A minibinder for the CBM-cenC domain-containing protein

The target is a CBM-cenC domain-containing protein from the Terrabacteria group, and the binder is a single chain of 70 residues.

Target sequence: MLQWTLSPGSNASYMISGGADLWTSAAGFNQDVGIMVSGGAYGAGTLVAWKESGGFAGTFSPNAAFVTTDLHLQAGKTYTVWLVWKANRHAPASSAIWAGAGPIGSSFSPTTLTALSL

Starting binder sequence: GRPLVAIALSAWFDADGNPRVEVESDSARSIREEVRSDSEVRVRVEVVLENGETVTLTAVLPRDGRLRPE

Modelled complex:
């Protein structure tokens, strides 16, 4: 997972975006990607946005998963934001979910979590 | 409100299996702290914005959980 913690200096809207190339080692599992937030009115952790992809392909068939949302964050409060992913149902070890495709050159594709105050 | 945050955190493994973490921001100074164990690499980055606010970024990269199984 990726996360960051933020204490805004002013009330503001934030665009939060996350992306990963997701795949499962066995066919027949979907890949879920989501944004979770804790702090303020969100409490200990709230799933605020999600997308699901997959449902086809054999092994090693990554989907470019992307999720975005707006958050209204308050000055003087501390927030933690996570990018999270899972298979859509309980998976045995033979159907593990993976993040990263490629390689292109010397690297597998990055997993990214972006924040922009609006 | 003023634009206070424009930050991207990226994490990946290179072809040799080494974990990589990158932070991009126009106005930040980074302080990196790395914690390693047999089962994961934890990279913590503290970013101080020009207005003095601190943002903490964390990537957790399992040594065997994020790459193809080769």
């Amino acid at each position: 997972m990726l996360q960051w913690t933020l204490s805004p200096g002013s009330n503001a809207s934030y665009m939060i975006s996350g992306g990963a190339d997701l795949w499962t080692s066995a066919a027949g599992f979907n890949q879920d990607v989501g944004i979770m937030v804790s702090g303020g009115a969100y409490g200990a952790g709230t799933l605020v946005a999600w997308k699901e992809s997959g449902g086809f392909a054999g092994t090693f068939s990554p989907n470019a998963a992307f999720v975005t949302t707006d958050l209204h964050l308050q000055a003087g409060k501390t927030y933690t934001v996570w990018l999270v992913w899972k298979a859509n149902r309980h998976a045995p070890a033979s159907s593990a979910i993976w993040a990263g495709a490629g390689p292109i050159g010397s690297s597998f594709s990055p997993t990214t979590l972006t924040a922009l105050s609006l | 409100g003023r634009p206070l945050v424009a930050i991207a955190l990226s994490a990946w493994f290179d072809a040799d299996g080494n974990p990589r973490v990158e932070v991009e921001s126009d106005s930040a100074r980074s302080i990196r702290e790395e914690v390693r164990s047999d089962s994961e690499v934890r990279v913590r980055v503290e970013v101080v914005l020009e207005n003095g606010e601190t943002v903490t970024l964390t990537a957790v990269l399992p040594r065997d959980g994020r790459l193809r199984p080769e």

The structures, contacts and outcomes described here are all computed predictions; none of them has been measured in a laboratory.

The first step makes one edit to the starting design, S10R, on the binder's strand 1. The predicted effect is positive, and R10 is carried forward into the template. S10 forms a hydrogen bond to the target's T112. R10 gives that up and lies against the target's P110 and T112 instead, while R68, elsewhere in the binder, loses its contacts with the target's W23 and F60. A likely reason for the gain is size: the long arginine side chain covers more of the target than serine can.

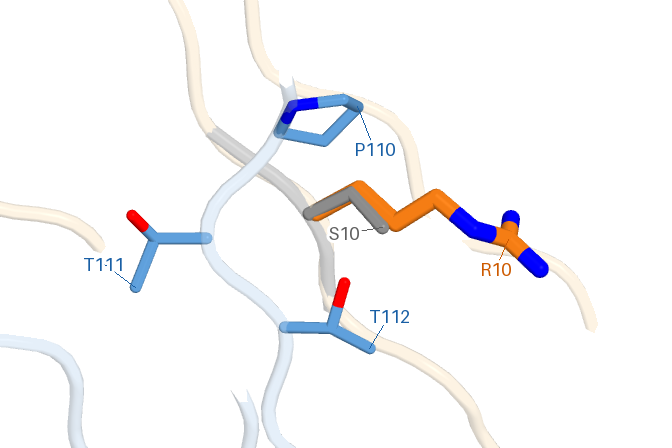
Close-up of S10R with the target's P110, T111 and T112; the old side chain is gray, the new one orange and the target's residues blue. Here and below, any dashes link polar atoms that lie close in one sampled model; the text goes by what most predictions agree on, which may be fewer bonds.

The next step combines I7D on strand 1 with R68Q in a loop near the binder's C-terminus. The predicted effect is strongly negative, and the template stays as it was. In the template, I7 pairs backbone to backbone with the target's A115, and R68 rests on the target's W98. With both edits the prediction no longer settles on a placement for the binder, so there are no new contacts to compare. Aspartate puts a charge where a greasy side chain had been, which may be part of the trouble, but R68Q also removes a positive charge, and the two effects can't be separated.

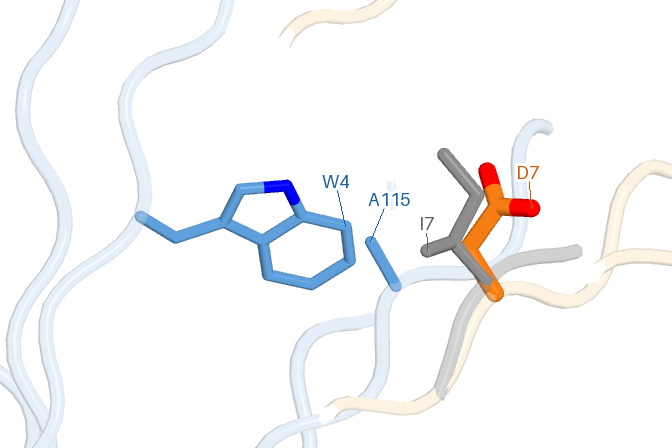
Close-up of I7D with the target's W4 and A115.

V5R and L9I come together in the following step, the first in the N-terminal loop and the second on strand 1. Here the predicted effect is positive, and both edits join the template. V5 touches the target's Y14 and S117 and has backbone hydrogen bonds to S117. R5 keeps those bonds but loses the side-chain contacts. I9 does what L9 did, resting on the target's L2 and pairing with the backbone of L113. Next door, the binder's L4 now reaches the target's Y14, with both its side chain and a backbone hydrogen bond. That new contact may account for some of the gain, though neither edit can be credited alone.

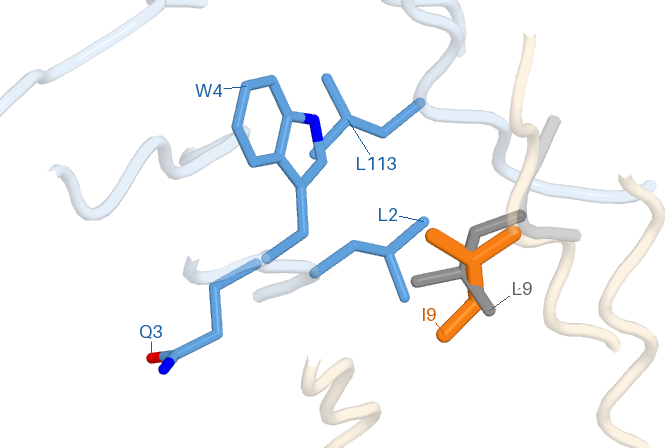
Close-up of L9I with the target's L2, Q3, W4 and L113.

Another step changes R5N and R68Q, both in loops. The predicted effect is strongly negative, so R5 and R68 remain in the template. R5 holds the target's S117 through its backbone, and R68 makes only a faint contact with the target's F60. After the edits, the binder again has no reliable predicted position. Each edit swaps a positive charge for a neutral polar group, and losing that charge may matter, but the pair doesn't show at which position.

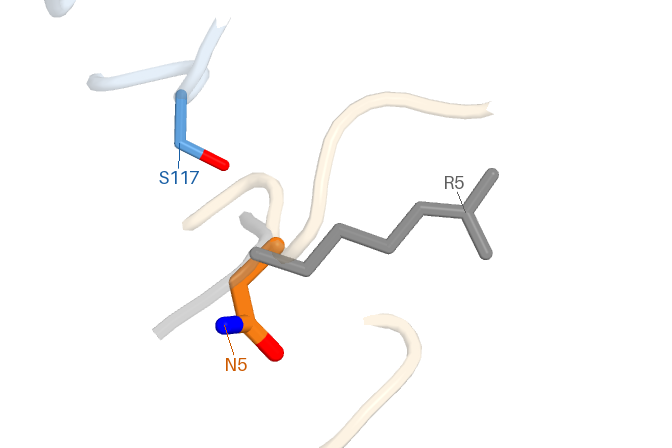
Close-up of R5N with the target's S117.

T58I is a single edit on strand 5, the binder's other strand at the interface. Its predicted effect is positive, and I58 enters the template. The listed contacts don't change: both residues pair with the backbone of the target's Q3 and lie against its side chain. The gain therefore has to come from something finer than the contacts show, perhaps the larger, less polar surface that isoleucine offers in the same place.

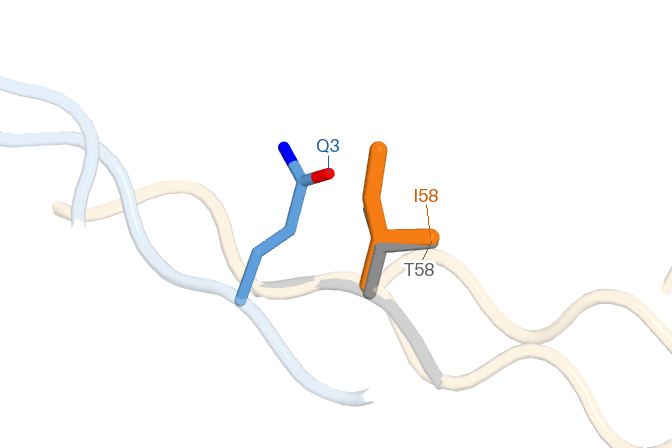
Close-up of T58I with the target's Q3.

With P69S, in the loop near the binder's C-terminus, the predicted effect is neutral, and the template keeps P69. In the current template, P69 has no lasting contact with the target, and S69 has none either. An edit at a spot that doesn't touch the target has little to gain or lose there, which fits the result.

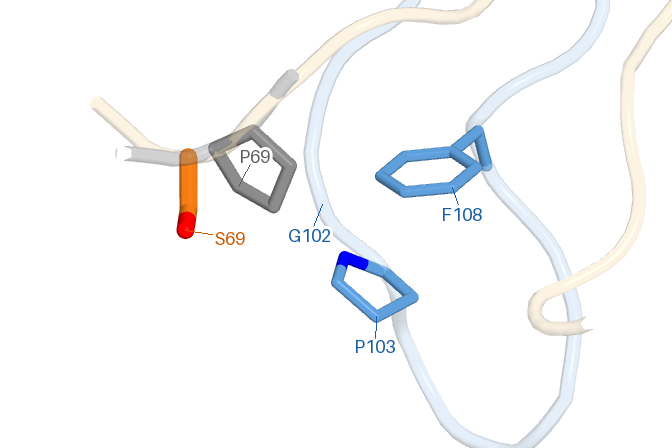
Close-up of P69S with the target's G102, P103 and F108.

L4F, in the N-terminal loop, is next paired with A8S on strand 1. The predicted effect is positive, and the template takes up both. L4 rests on the target's Y14 and has a backbone hydrogen bond to it. F4 keeps that bond and spreads over the target's L6, Y14 and A115. S8 stays against the target's T114, as A8 did. The start of the chain also engages: G1 gains a backbone hydrogen bond to the target's S10, and R2 both hydrogen-bonds to and rests on S117. The broad aromatic ring of F4 is a plausible source of the gain, although A8S came with it.

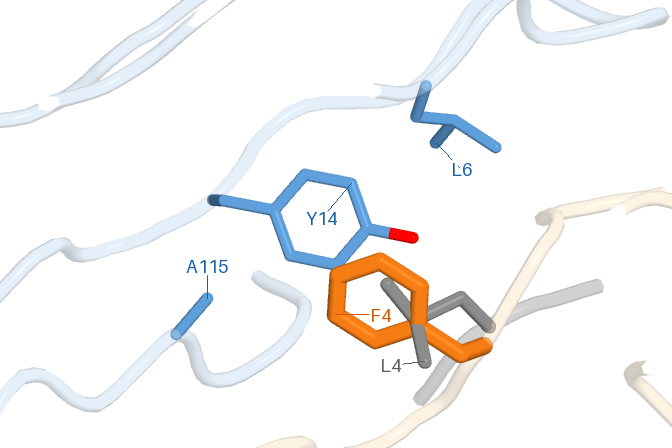
Close-up of L4F with the target's L6, Y14 and A115.

R5E and V60A are tried together, in the N-terminal loop and on strand 5. The predicted effect is negative, and neither is kept. E5 holds the same backbone pairing with the target's S117 that R5 had. A60 still pairs with the backbone of the target's M1, but V60's side-chain contact with M1 is gone. That smaller side chain may explain part of the loss; the reversal of charge at position 5 may explain the rest.

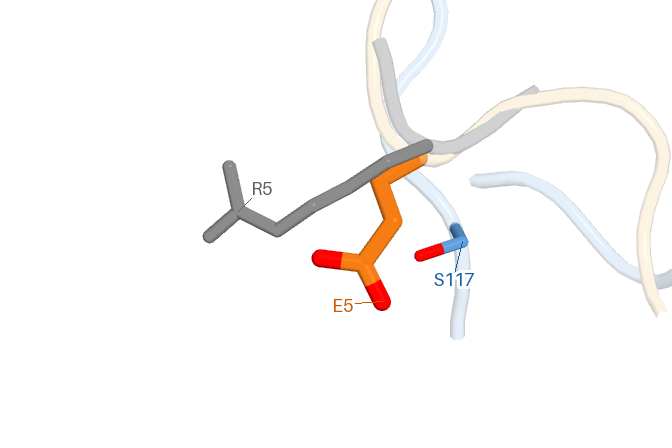
Close-up of R5E with the target's S117.

In the step that follows, P3E and F4L alter neighbors in the N-terminal loop. The predicted effect is strongly negative, and the template is unchanged. P3 rests on the target's L6 and P8; E3 exchanges this for a hydrogen bond to the target's S10. L4 keeps the backbone bond to the target's Y14 and touches W4 and Y14, but no longer reaches L6 and A115. G1 loses its bond to S10, and R2 its side-chain packing against S117. One new polar contact seems a poor trade for so much nonpolar contact, though the two edits share the blame.

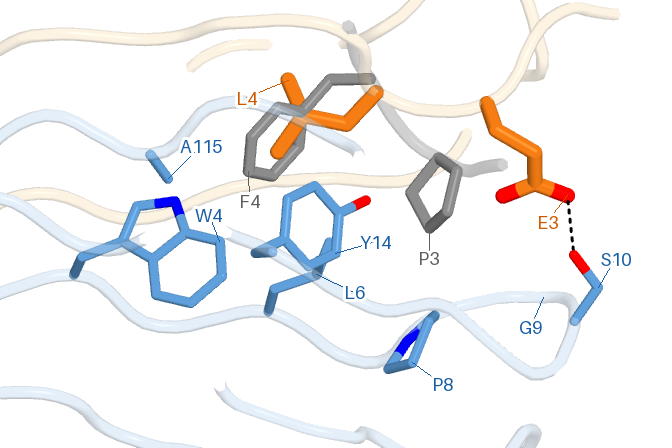
Close-up of P3E and F4L with the target's W4, L6, P8, G9, S10, Y14 and A115.

F4W tests a larger aromatic at the same position, on its own. The predicted effect is strongly negative, and F4 stays. W4 of the binder touches everything F4 did, the target's L6, Y14 and A115, and adds the target's own W4. Yet the backbone hydrogen bond to Y14 disappears, along with the contacts G1 and R2 make with S10 and S117. The likely reason is bulk: the larger side chain fits only by disturbing the loop around it.

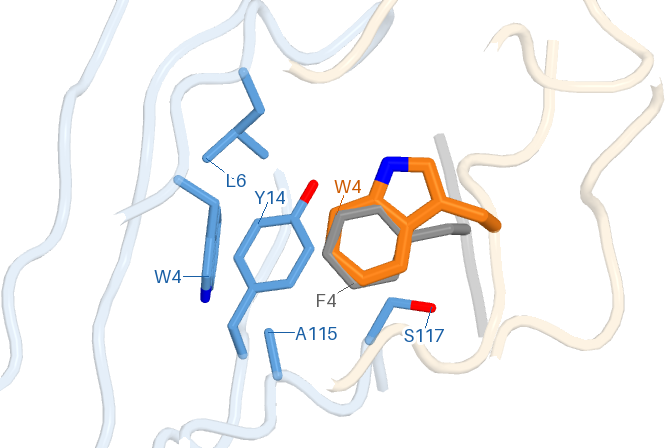
Close-up of F4W with the target's W4, L6, Y14, A115 and S117.

L57A, a single edit on strand 5, cuts a side chain short. The predicted effect is strongly negative, and L57 remains. L57 lies against the target's W4, while A57 only grazes Q3 and W4. The N-terminal loop rearranges as well: R2 trades its bond to S117 for one to the backbone of the target's L118, F4 gains a backbone bond to S117, and P3 leaves L6 and P8. R66 picks up a contact with the target's W98. None of this makes up for the loss, probably because alanine is too small to cover the tryptophan.

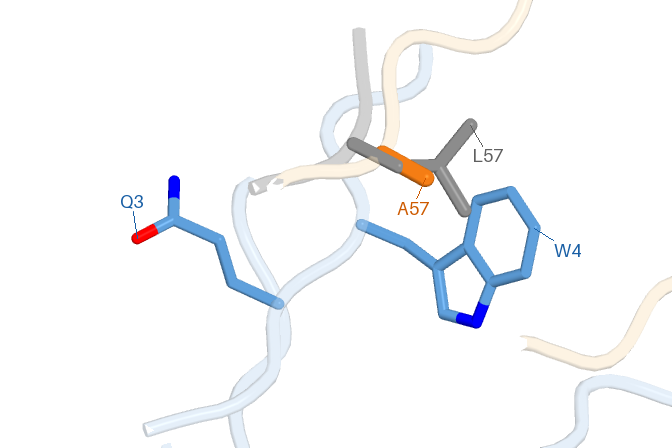
Close-up of L57A with the target's Q3 and W4.

I7L returns to position 7 on strand 1 with a side chain of the same size and character. The predicted effect is neutral, and the template keeps I7. Both residues pair with the backbone of the target's A115. L7 also touches the target's W4, and R68 reaches F108, but F4 loses its contact with L6. Small gains and a small loss seem to cancel.

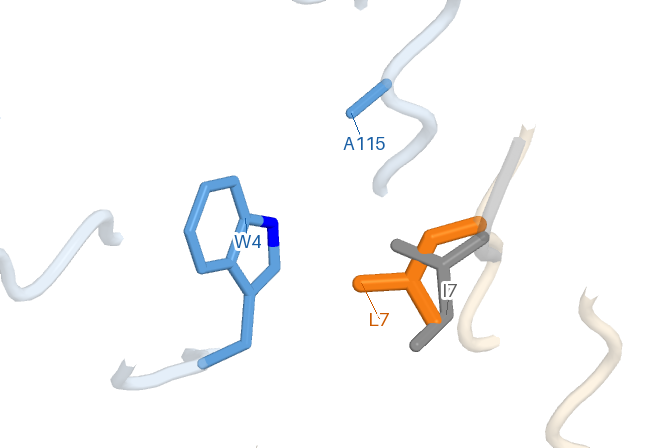
Close-up of I7L with the target's W4 and A115.

F13V, at the far end of strand 1, is combined with R66S in the C-terminal loop. The predicted effect is strongly negative, and neither edit is adopted. V13 keeps F13's backbone pairing with the target's F108 and even rests on that residue. R66 lightly touches the target's W23 and W98, whereas S66 grazes only W98, and P69 now meets W23. These contacts don't explain so large a loss, and the pair leaves its source open.

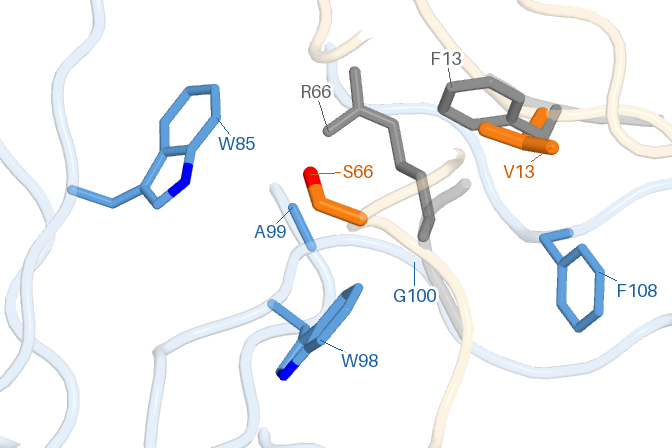
Close-up of F13V and R66S with the target's W85, W98, A99, G100 and F108.

A11E and F13L both fall on strand 1. The predicted effect is negative, and the template stands. E11 keeps A11's backbone pairing with the target's T111 and now lies against L2. L13 keeps the pairing with F108 and adds side-chain contact there. R5 gains a further backbone bond to S117, while V55 loses its contact with the target's W4. Setting a charged glutamate against the greasy L2 is one plausible cost, but F13L may contribute too.

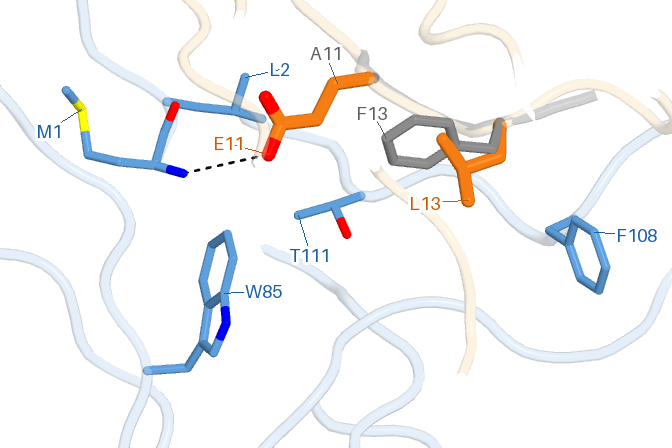
Close-up of A11E and F13L with the target's M1, L2, W85, F108 and T111.

F4A and R66K change the N-terminal and C-terminal loops together. The predicted effect is strongly negative, and both are dropped. A4 touches only the target's L116, having lost L6, Y14, A115 and the backbone bond to Y14. The contacts of G1 with S10 and of R2 with S117 go too. K66 keeps the positive charge but grazes only W98. Replacing a large ring with a single methyl group probably accounts for much of this, though R66K isn't cleared.

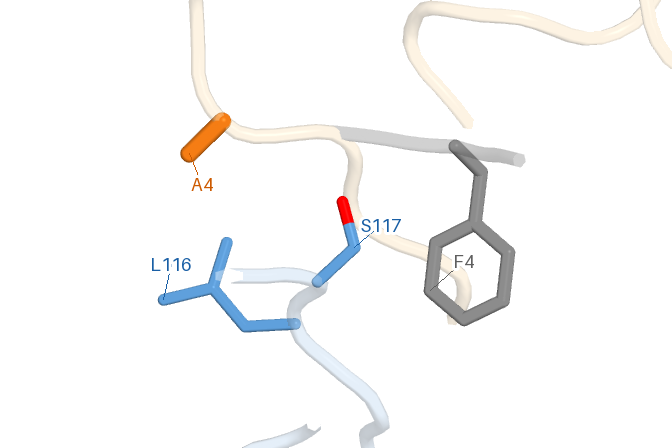
Close-up of F4A with the target's L116 and S117, the old binder laid onto the new pose.

L49F is a lone edit on strand 4, at the margin of the interface. Its predicted effect is strongly negative, and L49 is retained. L49 only brushes the target's L6, and F49 has no lasting contact. The larger changes are elsewhere: G1 loses S10, R2 swaps S117 for the backbone of L118, P3 leaves L6, F4 gains a backbone bond to S117, and V55 moves onto L6. The added bulk of phenylalanine may push neighboring parts of the binder out of place.

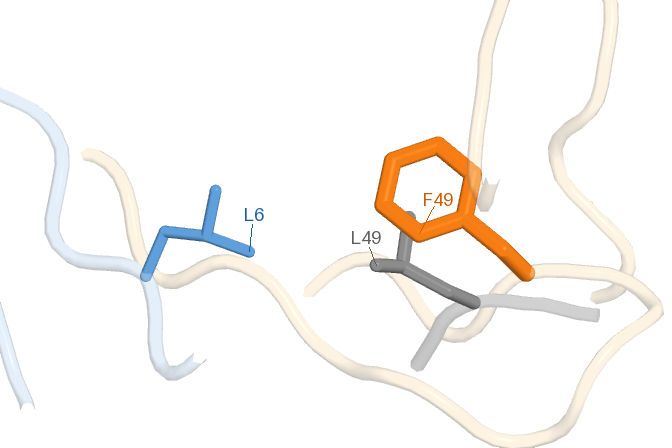
Close-up of L49F with the target's L6.

R2V, in the N-terminal loop, is joined by I58S on strand 5. The predicted effect is negative, and R2 and I58 stay. V2 still rests on S117 and adds A12, but can't replace the hydrogen bond R2 makes to S117. S58 holds the backbone pairing with the target's Q3 but loses the side-chain contact. F4 gains the target's W4. Both sites give up a useful interaction, so the loss can't be assigned to one.

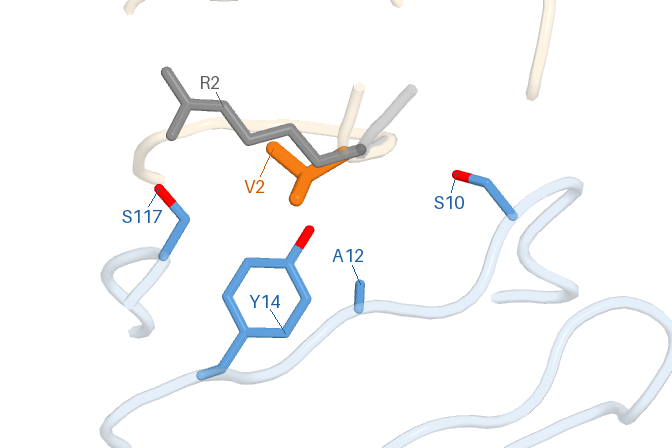
Close-up of R2V with the target's S10, A12, Y14 and S117.

R5S and L67I alter the two loops near the chain ends. The predicted effect is strongly negative, and the template is not changed. S5 keeps the backbone pairing with the target's S117 and adds another backbone bond to it. L67 rests on the target's W23, but I67 only skims F108, and R66 moves onto W98. The lost contact with W23 may matter, as may the lost charge at position 5.

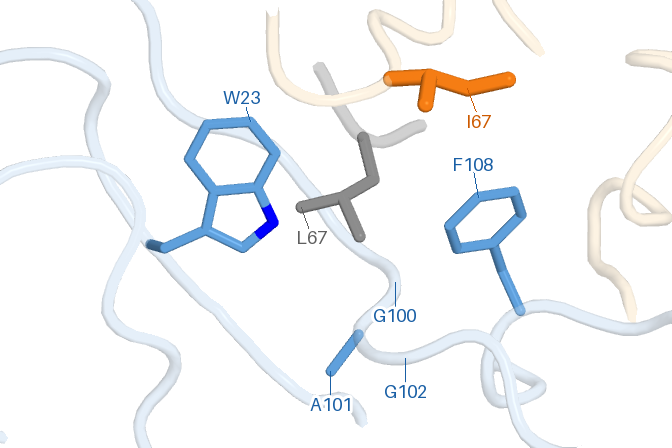
Close-up of L67I with the target's W23, G100, A101, G102 and F108.

The overall best design is the template that took shape when L4F and A8S were added. It differs from the start by L4F, V5R, A8S, L9I, S10R and T58I, and its predicted binding is far better.

Final binder sequence: GRPFRAISIRAWFDADGNPRVEVESDSARSIREEVRSDSEVRVRVEVVLENGETVTLIAVLPRDGRLRPE

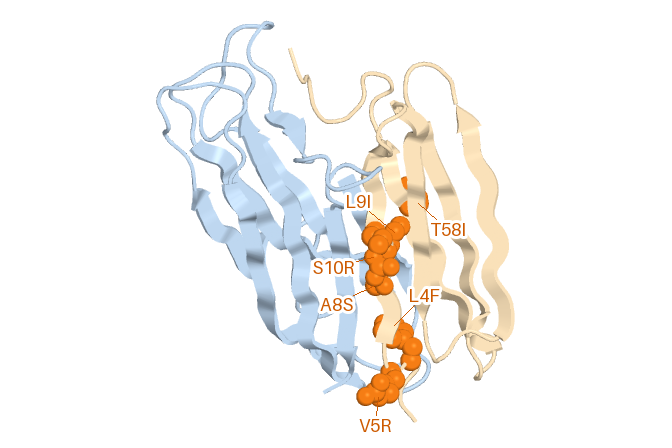
The whole final complex, with the target pale blue, the binder pale orange and the side chains that differ from the start shown as orange spheres.

What this target wants, as far as the predictions show, is a binder that lines two strands along its edges and then fills the space between them with well-sized side chains. Strand 1 pairs with the target through I7, I9, A11 and F13, and strand 5 through T56, I58 and V60. This pairing is not enough by itself: many weaker variants keep it and still fall behind.

Position 4 has the clearest demand. The predictions favor phenylalanine, which covers L6, Y14 and A115 while its backbone holds Y14. Tryptophan alone is strongly unfavorable, and leucine and alanine also do badly, though each was tested beside another edit. At 57, leucine is favored to cover the target's W4, and alanine is too small. At 58, isoleucine is favored over threonine. At 10, a long arginine is favored over serine. Position 7 accepts isoleucine or leucine equally; aspartate looks risky there, but was seen only with R68Q.

Some preferences are less certain. Arginine at 5 appears in every leading design since it was introduced, and asparagine, glutamate and serine all accompany losses, but always with a second edit. The same caution applies to keeping R2, P3, F13, V60, R66, L67 and R68. The predictions advise against extra bulk at 49, even though that residue hardly meets the target, and against judging an edit by its own contacts alone, since several costly ones also disturb the N-terminal loop.